Client: The target is a bacterial DUF2190 domain-containing protein: MSTTLKNISVYNPGQDITGEAGGSITARTFLKINGNRTGGGNINVVTATAAGRVCGVAANDAASGELVTIARGNSRVVKVTTAGIVVAGAEVEVGSAGKAVTLDAGVAVGYAITGAASGADAEISLY

The starting antibody Fv, with heavy (HC) and light (LC) chains each numbered sequentially, is: VH: EVQLVQSGAEVKKPGSSVKVSCKASGGSLDYDHISWVRQAPGQGLEWMGAILITNGNTNYAQKFQGRVTITADESTSTAYMELSSLRSEDTAVYYCARGDHDTKTFPYWGQGTLVTVSS VL: NFMLTQPHSVSESPGKTVTISCTRSSGDLRLFPLQWYQQRPGSAPTTVIYEFNKRPSGVPDRFSGSIDSSSNSASLTISGLKTEDEADYYCQSFDLSTRTHVFGGGTKLTVL

Backbone model:
């Protein structure tokens, strides 16, 4: 006799997932959930709101309705474009246009393995 | 386009409290980050604390911990700073400043509110 | 925890160049964004430099910022000094350990 598992993982830890852009998305910016899955069954995402929570980082550019690969997973290190100076070893939050900034009063979404000057890419270990 | 308008000057007795308001208007609604900075007569600028209006998260300078309370009303885009157990050395101009989340700068300042603490 | 130390006052003649220093007492200054504010008497401060050396829109290019890592200091330089530049100047940086902001003691610039 075998047991049927009633709750199987939808996505595994660290697995890239496919989303559908709810607006224009730029690679190396943070993403957030934009509602329920689209009519095609895809994860519905847009650029993350400043100081807010995230679901991962865009791996590619996408126009509205196009597919975007979402890089995510606790302790995964990805490149994220910065909107202000990001200091190595410091926690980060979402800044303008889904870009990383050094944590202030927002939601911590990871920490910088490497820092970057404004507009350059930092290497962020995701939470 | 960004404006910060503060409540009027106040005269207070030692041991009382003061609550200064700061109404923000203009600019993006992504989020509002309001800091409070005071300046005693003839002295420098002193950061007291801040609030992110959209989520209510606060942070305070250690010197003011336990005496300062910063709150916000998101529906009116208004922040408040309350300082309790006032002493004569709390006589100062109290500024609110809107912080730029990306750069950690204070590009926009209120006109200042003079609080005088005297017996 | 750190302090930002500025000279109490500086003076210089119109048309000349003045430099105001800001020294961080501990921790590498280069790792933390640093801003400069101008405050004229009776007025609120305004930003003249942010992130060490960037100017906000509307700030004349005769205002510049720099870093000297050997002394762990930043400098505000005002060239072509004008009488309207007479003001108090403050540096400010962010304290990552407490997520708070620190101002320098301020420098009074006199234009003679």

Consultant: All structures and binding effects here are computed, not measured.

Client: Does LC Phe52Tyr improve on the start, our first reference?

Consultant: No, predicted binding is neither better nor worse. Either ring at this CDR-L2 position only grazes target Ile85. Elsewhere, LC Leu31 meets target Val87 and LC Arg99 meets target Asp104, without evident benefit.

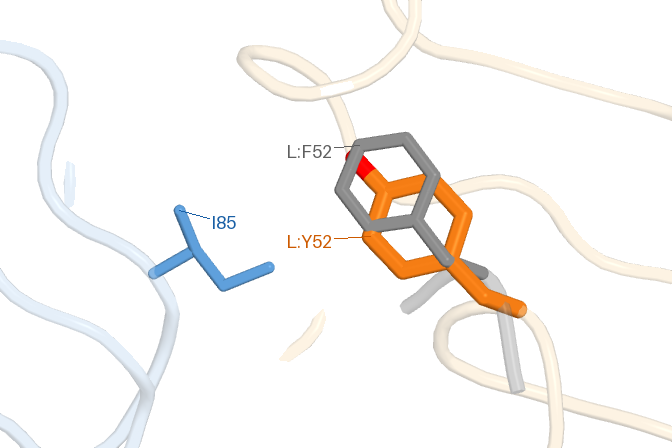
LC Phe52Tyr beside target Ile85, with the old side chain gray, the new one orange and target residues blue. These views use one predicted model apiece and draw its polar contacts as dashes; some don't hold up in repeat predictions, and the text doesn't count them.

Client: Verdict on HC Asn55His + His101Asn + Asp102Tyr?

Consultant: Predicted to be highly detrimental. In the reference, HC His101 and Asp102 in CDR-H3 hydrogen-bond to target Glu93 and Ser96 respectively, while HC Asn55 in CDR-H2 brushes target Ala105 and Gly106. The mutant cannot be placed reliably, and no single change can take the blame.

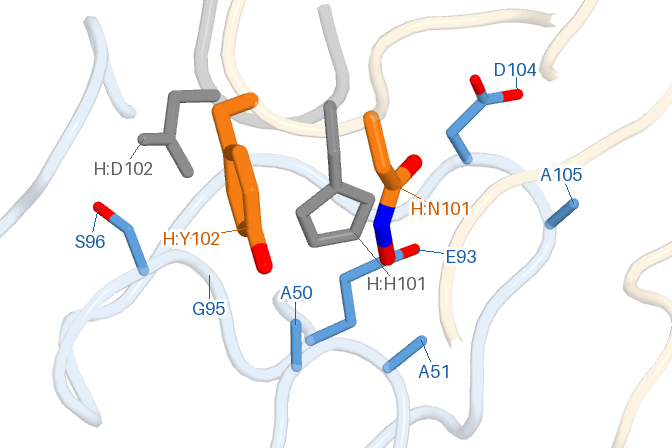
HC His101Asn + Asp102Tyr near target Glu93, Gly95 and Ser96.

Client: Does HC His33Tyr + HC Thr54Asp + LC Pro33Arg improve binding, or is it a liability?

Consultant: It's a major predicted liability. LC Pro33 in CDR-L1 originally rests against target Ile85, HC His33 skims target Asp104 and Ala105, and HC Thr54 has no stable contact. Putting a charge beside isoleucine may hurt, but with three changes and no dependable structure, that is conjecture.

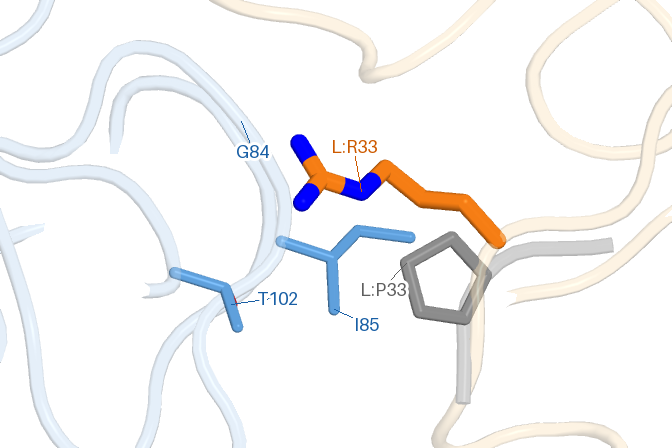
LC Pro33Arg near target Gly84, Ile85 and Thr102.

Client: How would HC Asp30Ser change engagement with the target?

Consultant: It leaves modelled engagement essentially unchanged. Neither side chain at this CDR-H1 position touches the target consistently, so the charge seems dispensable.

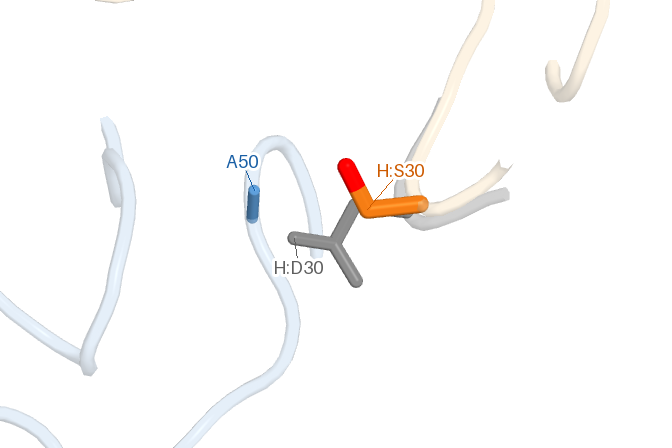
HC Asp30Ser with target Ala50.

Client: Should HC Leu52Tyr + His101Asn + Asp102Met be avoided?

Consultant: Yes, predicted binding drops. In CDR-H2, HC Tyr52 keeps leucine's contact with target Ala105, adds Ala51 and Gly106, and hydrogen-bonds to Glu93. HC Asn101 still bonds to that glutamate but no longer packs against it. HC Met102 lies against target Ala83, Ser96 and Val101 without aspartate's hydrogen bonds. Those losses may outweigh the gains, though the changes aren't separated.

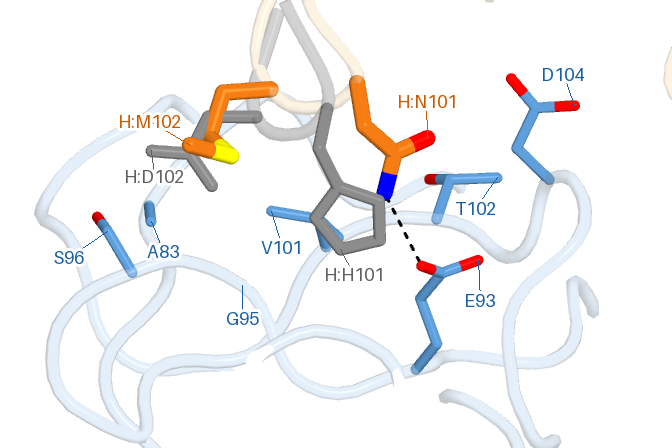
HC His101Asn + Asp102Met near target Ala83, Glu93, Ser96 and Val101.

Client: Compare HC Asp102Ser with the reference: which binds more tightly?

Consultant: The reference, by a wide predicted margin. Aspartate hydrogen-bonds to both the backbone and side chain of target Ser96 and nestles against Ala83 and Val101. Serine, shorter and uncharged, probably cannot reproduce that arrangement, and the mutant yields no trustworthy complex.

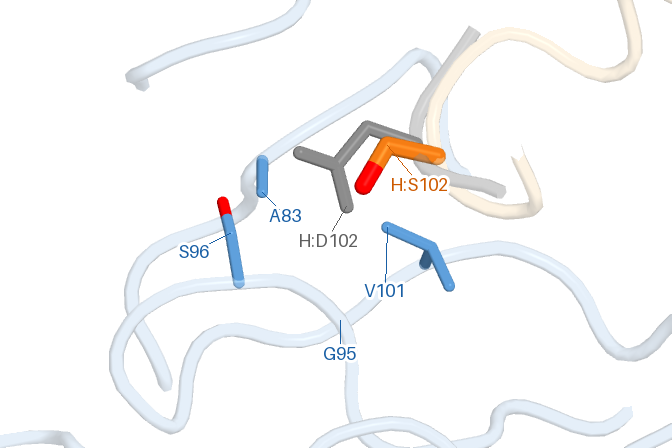
HC Asp102Ser near target Ala83, Ser96 and Val101.

Client: Is LC Phe52Met an improvement?

Consultant: No, computed binding is about the same. The faint touch on target Ile85 disappears, while LC Arg99 picks up target Asp104. The ring apparently contributes little in this reference.

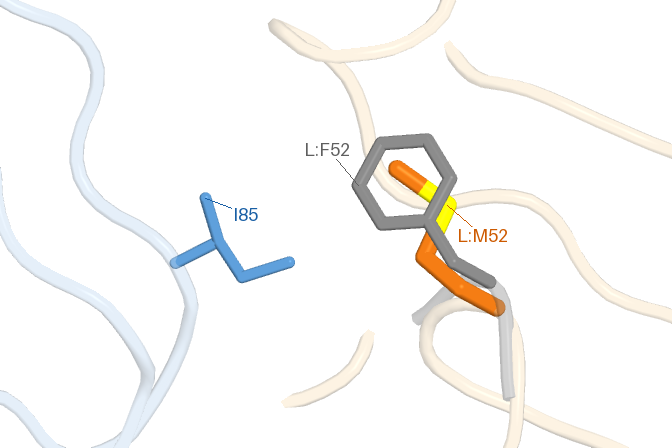
LC Phe52Met beside target Ile85.

Client: Verdict on HC His101Ile?

Consultant: Predicted to be highly beneficial, so it becomes the reference. Isoleucine gives up histidine's hydrogen bond to target Glu93 but fits against Ala50, Ala51, Glu93 and Gly95. A branched hydrocarbon plausibly suits this patch of mostly small, nonpolar residues. Elsewhere, HC Lys104 gains a salt bridge to target Glu93, LC Arg99 and LC His101 engage target Asp104, and HC Tyr31 leaves target Ala50.

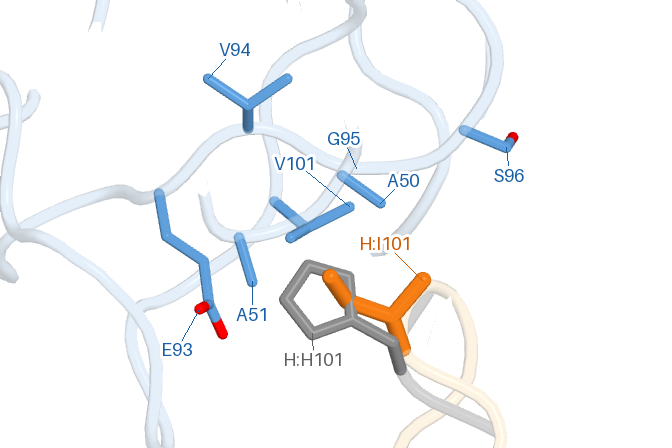
HC His101Ile among target Ala50, Ala51, Glu93 and Gly95.

Client: Does HC Lys104Tyr help binding, or is it a liability?

Consultant: It's a severe liability in the predictions. Tyrosine at this CDR-H3 position keeps the hydrogen bond to target Thr102's backbone but loses the Glu93 salt bridge and Asp104 contact. LC Phe32 gains target Thr102, while HC Asp102 loses target Val101. A flexible, positive side chain probably suits these acidic surroundings better than a bulky ring.

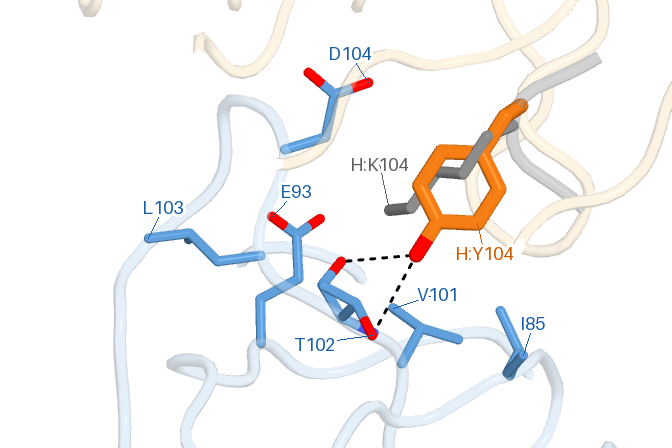
HC Lys104Tyr near target Glu93, Thr102 and Asp104.

Client: How would HC His33Asn alter engagement?

Consultant: Expected engagement stays level. Asparagine in CDR-H1 hydrogen-bonds to target Asp104, which histidine only skims, but LC His101 loses its bond to that residue. The exchange may simply cancel out.

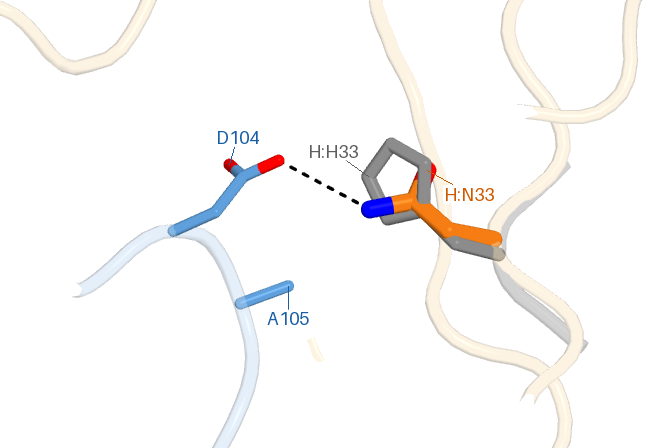
HC His33Asn beside target Asp104 and Ala105.

Client: Should HC Asp102Leu be avoided?

Consultant: Yes, predicted binding falls sharply. No reliable bound arrangement emerges. Leucine resembles aspartate in shape, but its side chain cannot hydrogen-bond to target Ser96, which suggests that filling the space is insufficient.

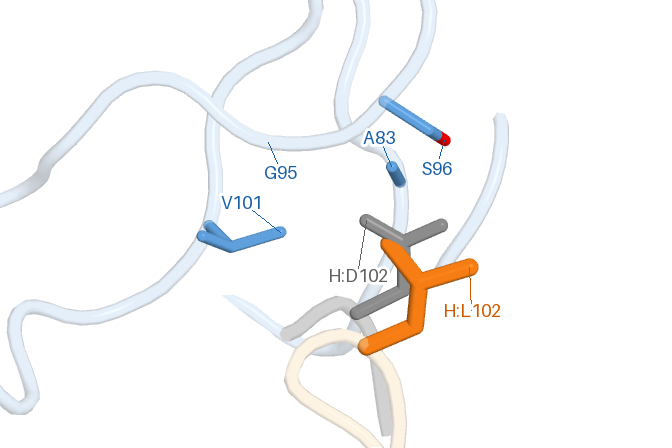
HC Asp102Leu near target Ala83, Ser96 and Val101.

Client: Which binds more tightly, HC His33Arg + HC Thr105Ser + LC Leu96Tyr or the reference?

Consultant: The mutant is predicted to, and it becomes the reference. HC Arg33 presses against target Asp104 and Ala105, forming a salt bridge with the aspartate. LC Tyr96 in CDR-L3 retains target Val87 and Ala90 and also reaches Thr102. HC position 105 has no lasting contact either way.

Other contacts shift too. HC Tyr31 takes over target Ala50 from HC Ile101, LC Phe52 settles against target Ile85, and the HC Lys104 salt bridge and LC His101 hydrogen bond disappear. Charge pairing and broader packing could explain the gain, but no change earns individual credit.

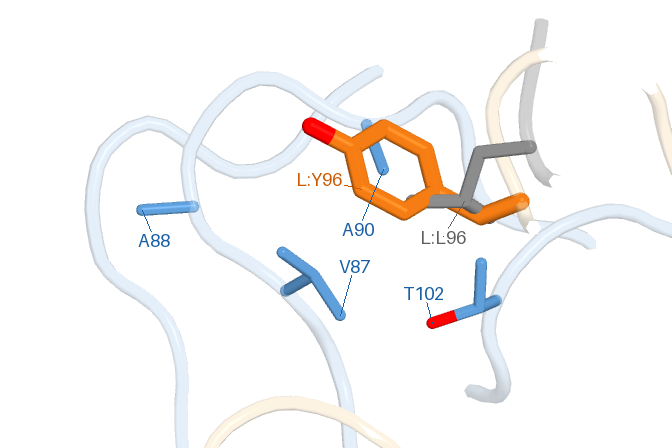
LC Leu96Tyr near target Val87, Ala90 and Thr102.

Client: Does LC Asn53Ser represent an improvement?

Consultant: No, modelled binding is comparable. Neither residue at this CDR-L2 position makes a persistent target contact, and the reference stands.

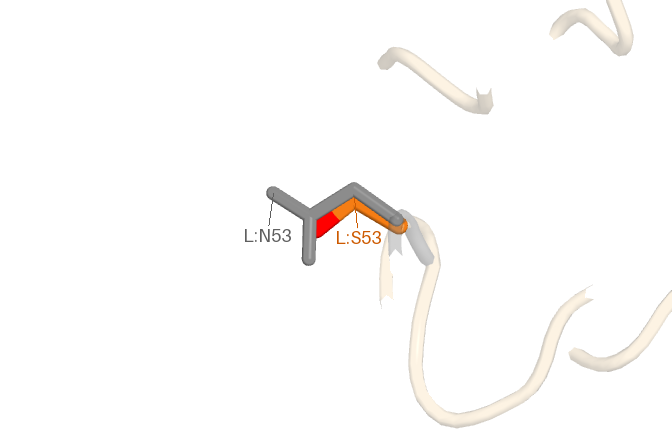
LC Asn53Ser, with no target residue close enough to draw.

Client: Verdict on HC Asp32Val?

Consultant: Predicted to be beneficial, and it is carried forward. Neither side chain at this CDR-H1 position holds a target contact. HC Tyr31 moves from target Ala50 to Ala51, HC Ile101 regains target Ala50, and HC Arg33 loses packing against target Asp104 but keeps the salt bridge. The effect may be indirect, as these shifts don't clearly explain it.

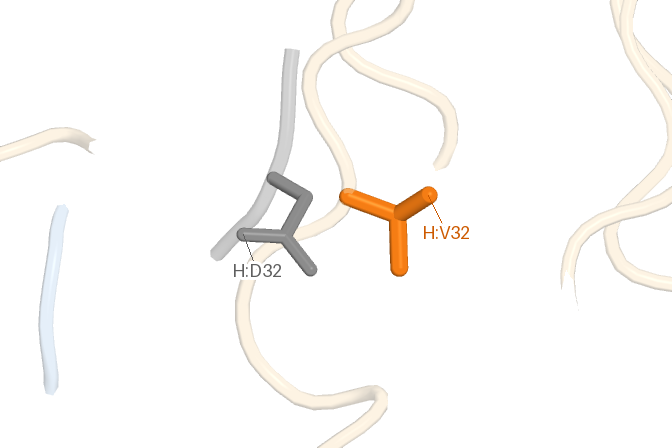
HC Asp32Val, with no target residue near enough to show.

Client: Which design ranks highest overall?

Consultant: The one carrying HC Asp32Val + His33Arg + His101Ile + Thr105Ser and LC Leu96Tyr. Its interface is confidently modelled, and its predicted binding is far better than the start's: VH: EVQLVQSGAEVKKPGSSVKVSCKASGGSLDYVRISWVRQAPGQGLEWMGAILITNGNTNYAQKFQGRVTITADESTSTAYMELSSLRSEDTAVYYCARGDIDTKSFPYWGQGTLVTVSS VL: NFMLTQPHSVSESPGKTVTISCTRSSGDLRLFPLQWYQQRPGSAPTTVIYEFNKRPSGVPDRFSGSIDSSSNSASLTISGLKTEDEADYYCQSFDYSTRTHVFGGGTKLTVL

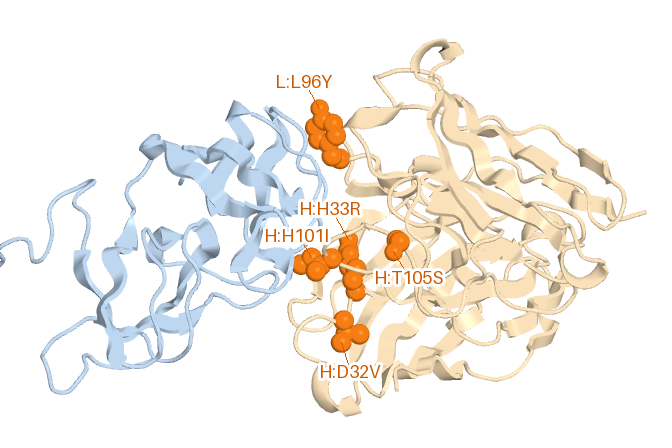
The final complex, with the target pale blue, the binder pale orange and side chains differing from the start as orange spheres.

Client: What does this target want from a binder?

Consultant: In CDR-H3, the predictions favor hydrophobic HC Ile101 against target Ala50, Ala51 and Gly95, HC Asp102 hydrogen-bonding to target Ser96, and flexible, positive HC Lys104 at target Thr102. Single changes support each of these, as well as valine over aspartate at HC position 32.

With less certainty, they favor positive HC Arg33 opposite target Asp104 and aromatic LC Tyr96 across target Val87, Ala90 and Thr102. Around them, nonpolar LC Pro33 and Phe52 cover target Ile85, LC Arg99 pairs with target Glu91, and HC Asn55 and Asn57 hydrogen-bond to target Ala105's backbone.

They disfavor tyrosine at HC position 104, the combination containing LC Pro33Arg, and every mutant here that replaces HC Asp102, even one that adds contacts elsewhere.